Biochemist: The site centres on a serine, the one that normally bears a carrier domain's phosphopantetheine arm. The target is the carrier domain of nonribosomal peptide synthetase 2 from Cochliobolus heterostrophus: EQWSKQEEKLRDVMLEALGADHESMSKNTSFYELGMDSISVIGVTQSLKQSGFTKVTTSMILQCPTIRRLAKSLAANS

The starting binder is a nanobody, numbered sequentially along its chain: QVQLQESGGGLVQPGGSLRLSCIASGRTSSINDVGWFRQVPGKERTFVSGIRLSSGRTYYVNSVKGRFTISRDRAKNTVYLQMNSLKPEDTAVYYCAALDLVREIDYWGQGTQVTVSS

Predicted structure:
């Protein structure tokens, strides 16, 4: 499975923010399965913005809760 | 209406500890998510830690993990932030907030200053 540079960066930020192992995430793994909830999504959003994804929002992450969907949403809005 | 009031800020040396309190009053029955944020002058508020009151589930940003502990006392309508091993970069005004992402309604306290300096 190939990962774009954007997808790899998203994955790395998400794994760190959620405290999850690298092995636990595919492009289709739901962030909810990794423990994301209404509190942690605030921290996740902040981490992504600090990493350069400045247009990301909590609503976007809640609606697109996998790397594949989030990366697609960010590309469509760029 | 919900009112939040922070307390417990102050001046402390690096490596020191402070415990912040956030007391909620008013119509608090709908509040389930409480977060601590901090702000340095000239910059936007940033999230530090949060707690879901119903479950006790907590979240910490990486820069404070292992040093800060958020907790609650349901009987006192109070959320605490225990801050240990404080560093100069922790210097900020700390705010508590009651957050409702579904209704997009946020209630904020007025803030308490934490200064970490030799």
């Amino acid at each position: 499975e190939q990962w774009s540079k954007q997808e790899e960066k998203l994955r790395d930020v998400m794994l760190e923010a959620l405290g999850a192992d690298h092995e636990s995430m595919s492009k289709n793994t739901s962030f909810y399965e990794l423990g994301m909830d209404s509190i942690s999504v605030i921290g996740v959003t902040q981490s992504l913005k600090q990493s350069g994804f400045t247009k990301v929002t909590t609503s976007m992450i809640l609606q697109c809760p996998t790397i594949r969907r989030l990366a697609k949403s960010l590309a469509a809005n760029s | 209406q919900v009112q939040l009031q922070e307390s417990g800020g102050g001046l402390v040396q690096p490596g020191g500890s402070l415990r912040l309190s956030c007391i909620a009053s008013g119509r608090t029955s709908s509040i389930n998510d409480v977060g601590w944020f901090r702000q340095v002058p000239g910059k936007e508020r940033t999230f530090v830690s949060g707690i879901r009151l119903s479950s006790g589930r907590t979240y910490y940003v990486n820069s404070v993990k292992g040093r800060f502990t958020i907790s609650r006392d349901r009987a006192k309508n109070t959320v605490y932030l225990q801050m240990n091993s404080l560093k100069p970069e922790d210097t900020a005004v700390y705010y508590c907030a009651a957050l409702d992402l579904v209704r997009e309604i946020d209630y904020w306290g007025q803030g308490t200053q934490v200064t970490v300096s030799s």

How do they meet?

Structural biologist: All structures and outcomes here are computed, with each effect judged from a predicted interface rather than measured. That serine, target Ser38, hydrogen-bonds to the nanobody's Asp33 and Arg52. On the neighbouring target helix, Ile39 meets binder Asp33 and Tyr59, while Ile42 meets framework Phe37 and Phe47.

Biochemist: The first design changes glycine 50 to leucine and arginine 57 to lysine in CDR2, and leucine 101 to isoleucine in CDR3. Gly50 grazes target Ile39, Arg57 engages target Asp37 and the Gly35 backbone, and Leu101 rests on target Ser38. Is it a predicted improvement?

Structural biologist: No, it's a large step backward, with no reliable pose. Leucine may crowd target Ile39, or lysine may miss arginine's salt bridge and hydrogen bond.

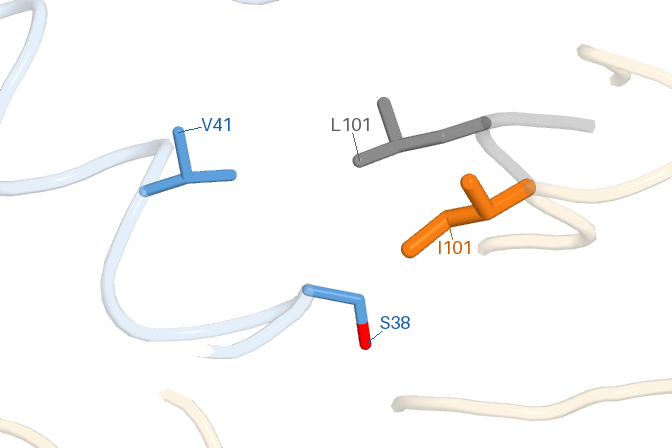
Leucine 101 to isoleucine on the earlier pose near target Ser38 and Val41, with the old side chain gray, the new orange and target residues blue. In every panel, a dashed line is a polar contact in that particular model; some don't hold up in repeat predictions, and the text doesn't count them.

Biochemist: Would arginine 52 to glutamate in CDR2, with aspartate 106 to glycine in CDR3, disrupt predicted binding? Arg52 hydrogen-bonds to target Ser38; Asp106 has no lasting contact.

Structural biologist: Yes, severely, and no convincing complex forms. A negative charge near target Asp37 is a plausible cause, though glycine could also loosen CDR3.

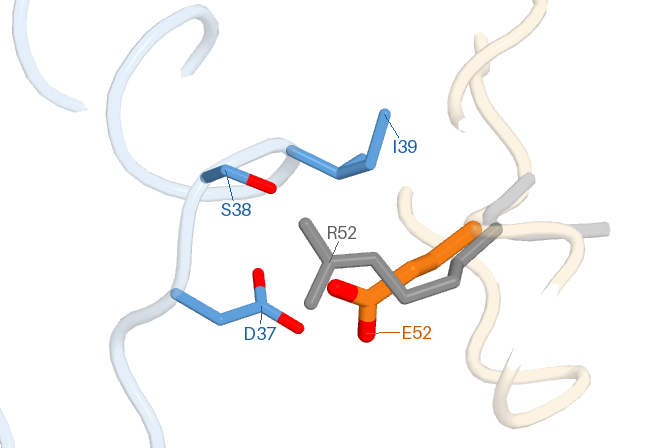
Arginine 52 to glutamate on the earlier pose, beside target Asp37, Ser38 and Ile39.

Biochemist: Take arginine 52 to lysine, with valine 102 to leucine and glutamate 104 to glutamine in CDR3. Only Arg52 steadily touches the target, at Ser38. Is this a gain-of-binding design?

Structural biologist: Yes, it gains predicted binding and becomes the best design so far. Lys52 keeps the hydrogen bond and also leans on target Ile39, while Leu102 and Gln104 make no steady contact. The slimmer positive side chain may fit better, but the credit belongs to the combination.

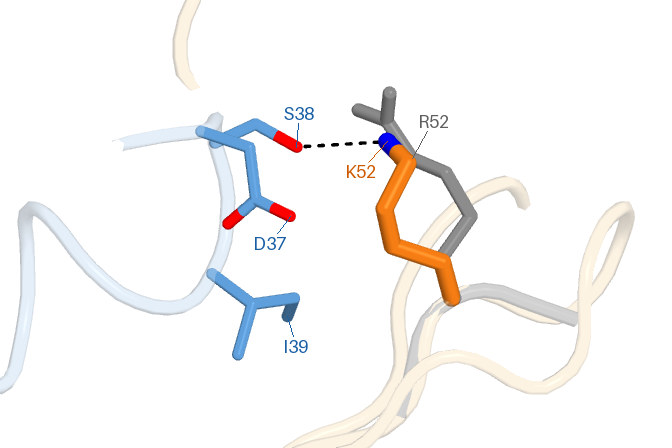
Arginine 52 to lysine beside target Asp37, Ser38 and Ile39.

Biochemist: Building on that, does tyrosine 59 to arginine in CDR2, with leucine 101 to isoleucine, lose or gain affinity? Tyr59 hydrogen-bonds to the target's Ala17 backbone and covers its Ile39, Ser40 and Gly43; Leu101 touches target Ser38.

Structural biologist: It loses much predicted affinity, and its placement becomes uncertain. A flexible, charged arginine probably cannot replace a flat ring against that helix.

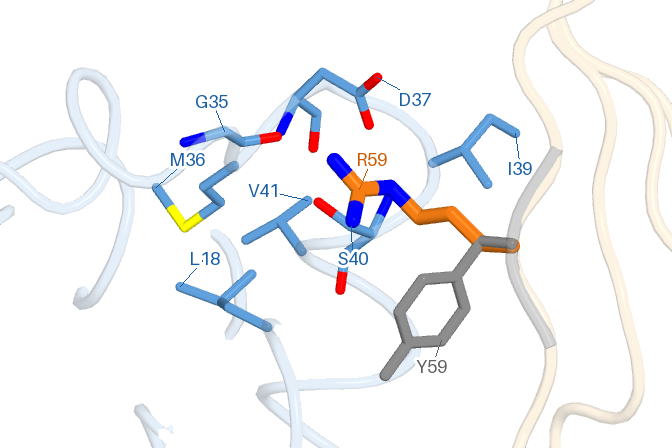
Tyrosine 59 to arginine on the earlier pose, near target Asp37, Ile39 and Ser40.

Biochemist: Does lysine 52 to arginine, with leucine 99 to glutamate in CDR3, represent an improvement? Lys52 contacts target Ser38 and Ile39; Leu99 just brushes target Ile42.

Structural biologist: No, a major predicted regression, without a dependable pose. Arginine worked in the starting design, so I suspect the charge placed beside hydrophobic target Ile42.

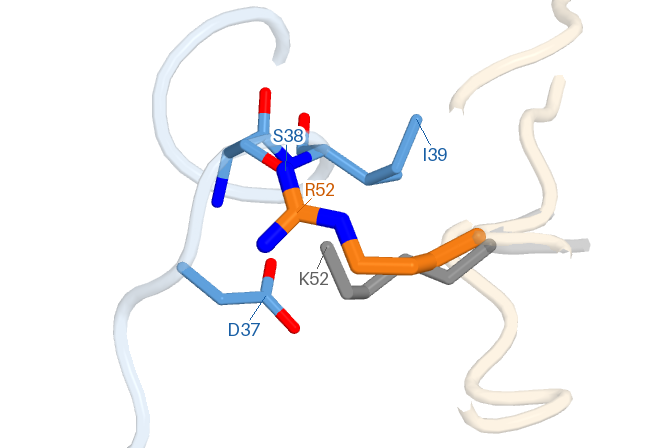
Lysine 52 to arginine on the earlier pose, beside target Asp37, Ser38 and Ile39.

Biochemist: Consider leucine 99 to tryptophan and leucine 101 to isoleucine. These leucines skim target Ile42 and rest on target Ser38, respectively. Does this improve on the best design so far?

Structural biologist: Yes, it's a predicted improvement, and both substitutions carry forward. Trp99 packs against target Ile39 and Ile42 and hydrogen-bonds to the Ser38 backbone. Ile101 keeps target Ser38 and reaches Thr58 and Leu62. Together they seem to fill underused hydrophobic space, with the indole adding a polar anchor. This also suggests that Ile101's earlier partners caused those losses.

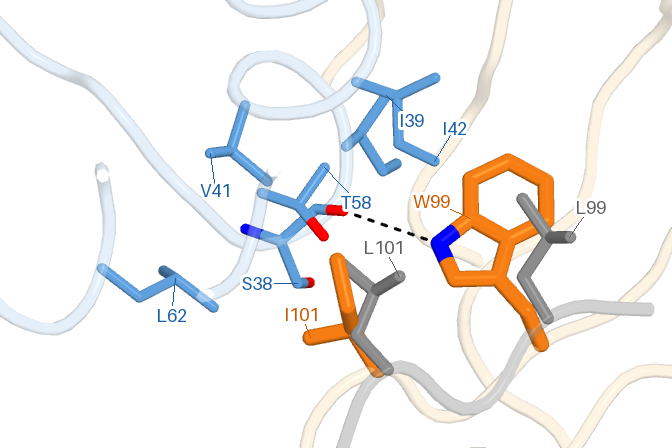
Leucine 99 to tryptophan and leucine 101 to isoleucine, with target Ser38, Ile39, Ile42, Thr58 and Leu62.

Biochemist: Would tyrosine 59 to threonine with tryptophan 99 to valine disrupt binding? Both rings touch target Ile39, and they hydrogen-bond to the target backbone at Ala17 and Ser38, respectively.

Structural biologist: Yes, predicted binding suffers badly, and the nanobody shifts. Thr59 only grazes target Asp37 and Ile39, while Val99 meets target Ile42 and Thr58. Binder Phe47 slides from target Ile42 and Gly43 onto Ile39, binder Trp108 picks up Ile42, and binder Thr46 leaves target Gln46. The small replacements apparently cannot hold the original orientation.

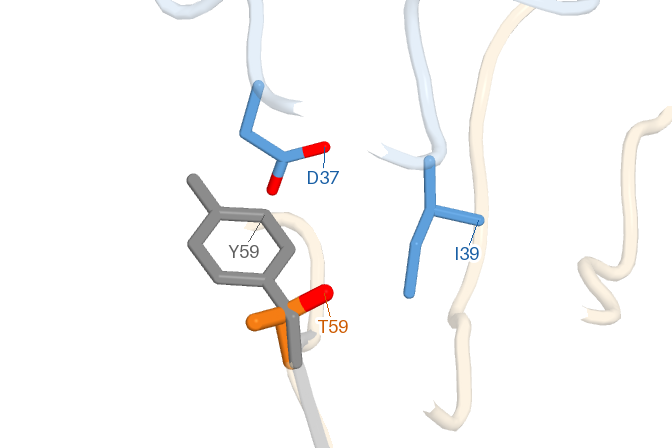
Tyrosine 59 to threonine near target Asp37 and Ile39, with the old binder laid onto the new pose.

Biochemist: Next come aspartate 33 to glutamate in CDR1, glycine 50 to tyrosine and isoleucine 101 to arginine. Asp33 contacts target Ser38 and Ile39, Gly50 grazes Ile39, and Ile101 touches target Ser38, Thr58 and Leu62. Is binding gained?

Structural biologist: No, predicted binding drops steeply, leaving no credible pose. Every replacement is larger, so crowding is plausible, and arginine brings charge toward target Leu62.

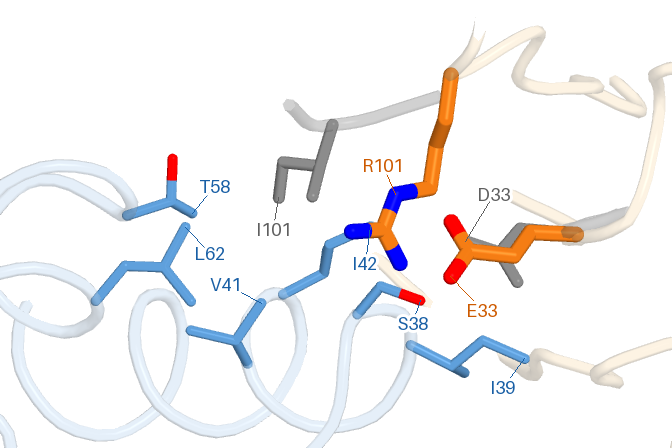
Isoleucine 101 to arginine and aspartate 33 to glutamate on the earlier pose, near target Ser38, Ile39 and Leu62.

Biochemist: Does affinity rise or fall with lysine 52 to histidine and tyrosine 59 to leucine? Lys52 bonds to target Ser38, and Tyr59 spans the target's helix and Ala17 backbone.

Structural biologist: Predicted affinity falls sharply, and the docking is unresolved. Histidine may be too short to reach the serine, and leucine's side chain cannot hydrogen-bond.

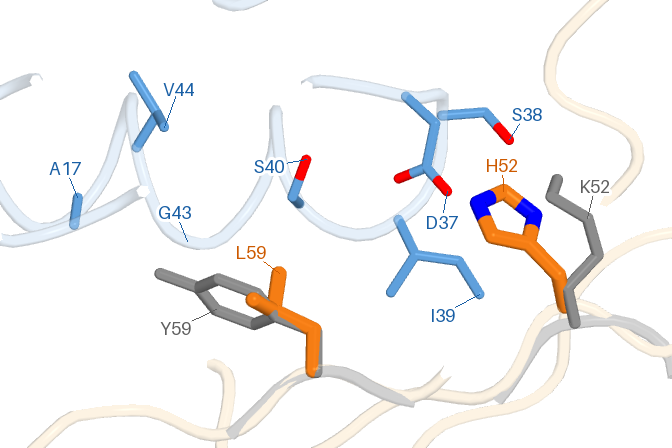
Tyrosine 59 to leucine and lysine 52 to histidine on the earlier pose, near target Ala17, Ser38 and Ile39.

Biochemist: Is tyrosine 59 to glycine, with isoleucine 101 to leucine, an improvement? Tyr59 lies across target Ile39, Ser40 and Gly43, and Ile101 across target Ser38, Thr58 and Leu62.

Structural biologist: No, a large predicted regression, with no trustworthy arrangement. Earlier designs accommodate Leu101, so removing the ring is the likelier cause.

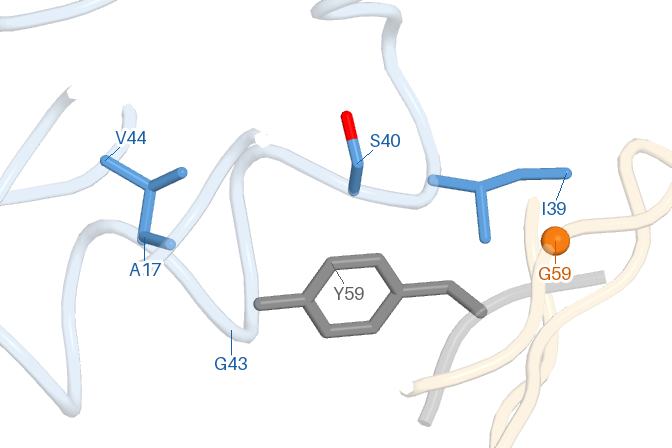
Tyrosine 59 to glycine beside target Ala17, Ile39, Ser40 and Gly43.

Biochemist: What about arginine 57 to glutamine and tryptophan 99 to methionine? Arg57 holds target Asp37 and Gly35; Trp99 holds target Ser38, Ile39 and Ile42. Does that beat the best design so far?

Structural biologist: No, it's a long step backward in the prediction, and the pose is doubtful. Glutamine cannot form the salt bridge, and methionine lacks the indole's breadth and hydrogen-bond donor. Either could matter.

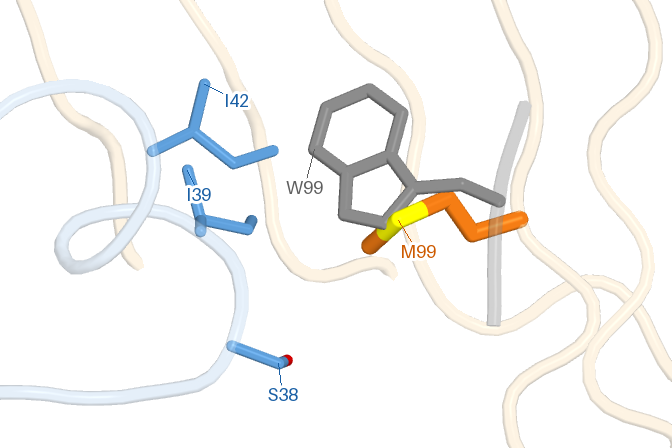
Tryptophan 99 to methionine on the earlier pose, beside target Ser38, Ile39 and Ile42.

Biochemist: Would aspartate 33 to asparagine, glycine 50 to proline and tyrosine 59 to threonine disrupt binding? All three originals touch target Ile39, with Asp33 also bonding to target Ser38 and Tyr59 to Ala17.

Structural biologist: Yes, predicted binding is heavily disrupted, with no clear docking. Proline may distort the strand, and threonine covers little helix, so asparagine's own effect stays hidden.

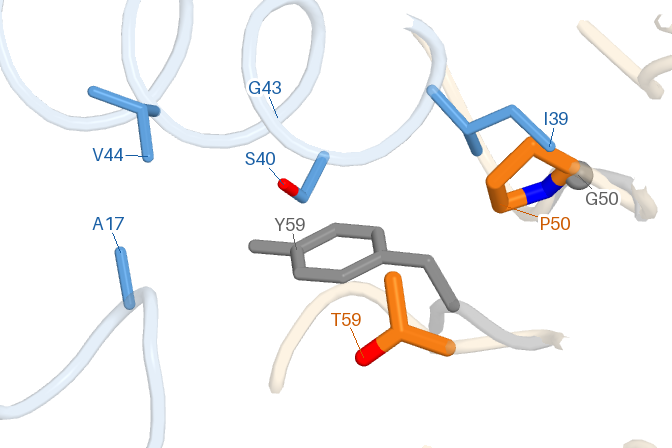
Tyrosine 59 to threonine and glycine 50 to proline on the earlier pose, near target Ala17, Ile39 and Gly43.

Biochemist: Does glycine 50 to asparagine with tyrosine 59 to phenylalanine count as a gain? Gly50 skims target Ile39, while Tyr59 covers the helix and bonds to target Ala17.

Structural biologist: No, it loses much predicted binding and any settled pose. Phenylalanine keeps the ring, which points to the missing hydroxyl, crowding by Asn50, or both.

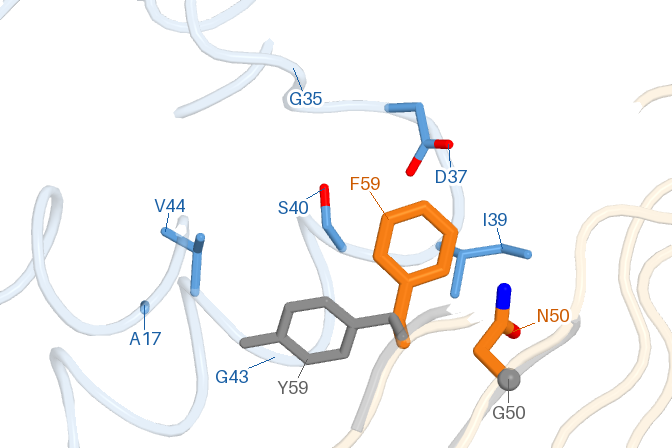
Tyrosine 59 to phenylalanine and glycine 50 to asparagine on the earlier pose, near target Ala17, Ile39 and Ser40.

Biochemist: Which way does affinity move with aspartate 33 to glycine, glycine 50 to asparagine and arginine 57 to asparagine? The originals contact target Ser38 and Ile39, Ile39 alone, and Gly35 and Asp37, respectively.

Structural biologist: Predicted affinity is far lower, and no firm pose emerges. Giving up both Asp33's hydrogen bond and Arg57's salt bridge probably leaves the target's serine loop poorly held.

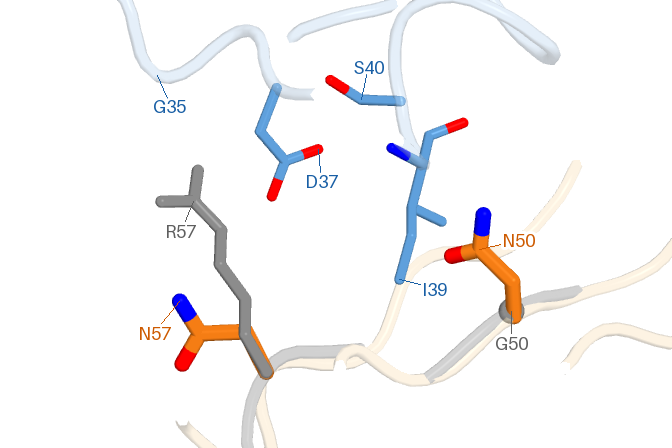
Arginine 57 to asparagine and glycine 50 to asparagine on the earlier pose, near target Gly35, Asp37 and Ile39.

Biochemist: Does glycine 50 to glutamate with tyrosine 59 to tryptophan improve matters? Both originals touch target Ile39, and Tyr59 also meets target Ala17, Ser40 and Gly43.

Structural biologist: No, it's a severe predicted regression, with the placement unclear. Glutamate may bury a charge against the isoleucine, and tryptophan may be the wrong shape to replace tyrosine.

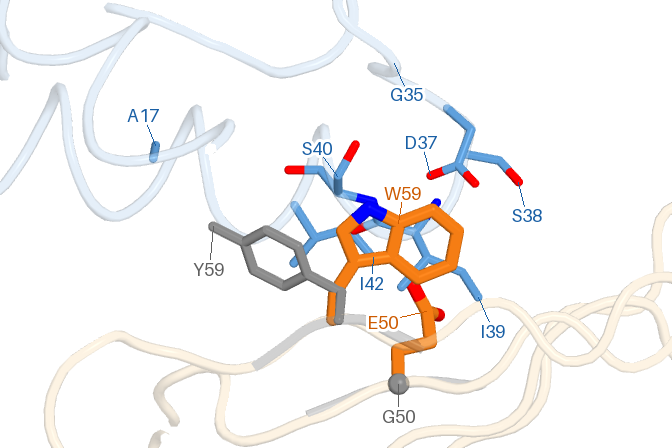
Tyrosine 59 to tryptophan and glycine 50 to glutamate on the earlier pose, near target Ala17, Asp37 and Ile39.

Biochemist: Is arginine 57 to serine with tyrosine 59 to threonine an improvement? Arg57 engages target Gly35 and Asp37, and Tyr59 the target's Ala17 and helix.

Structural biologist: No, predicted binding is much worse, and no pose is convincing. These short side chains presumably cannot span the same gaps.

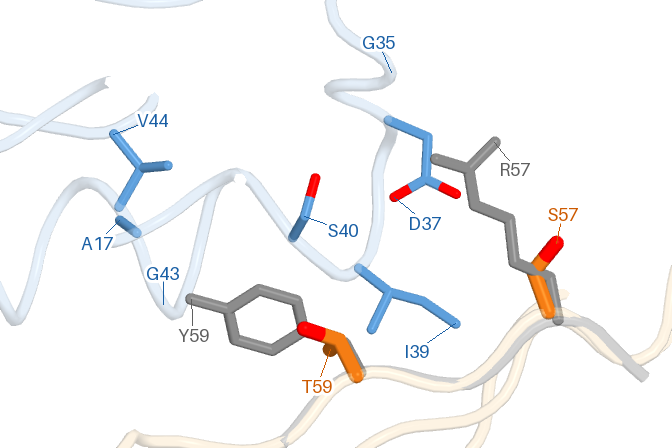
Tyrosine 59 to threonine and arginine 57 to serine on the earlier pose, near target Ala17, Gly35, Asp37 and Ile39.

Biochemist: Which design comes out best overall?

Structural biologist: The one carrying Lys52, Trp99, Ile101, Leu102 and Gln104. Its predicted binding is far better than the start's, with a confidently modelled interface: QVQLQESGGGLVQPGGSLRLSCIASGRTSSINDVGWFRQVPGKERTFVSGIKLSSGRTYYVNSVKGRFTISRDRAKNTVYLQMNSLKPEDTAVYYCAAWDILRQIDYWGQGTQVTVSS

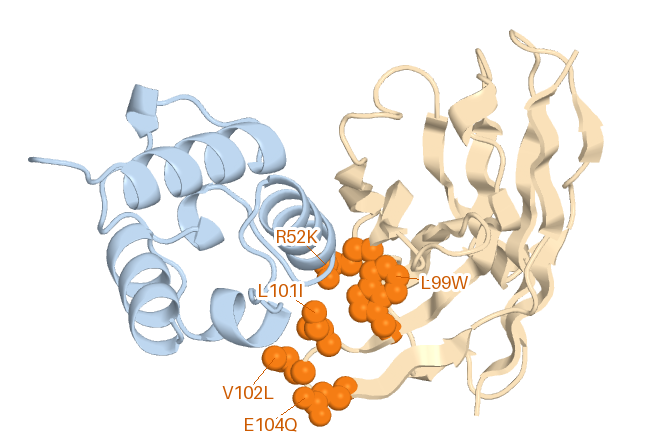
The final complex, with the target pale blue, the binder pale orange and side chains that differ from the start as orange spheres.

Biochemist: So what does this target want from a binder?

Structural biologist: The predictions favor polar partners for the target's serine loop: binder Asp33 and Lys52 at Ser38, and Arg57 at Asp37 and Gly35. For the target's helical surfaces, they favor aromatic and hydrophobic cover: Tyr59 across Ile39, Ser40 and Gly43 while bonding to Ala17, Trp99 over Ile39 and Ile42, and Ile101 toward Thr58 and Leu62. Framework Phe37 and Phe47 complete the packing around target Ile42, with Thr46 and Asn62 meeting target Gln46 and Glu16.

They disfavor bulk at binder position 50, negative charge at 52, charge at 99 or 101, and replacing Asp33, Arg57 or Tyr59. Since the substitutions always come in combination, those individual preferences remain inferences.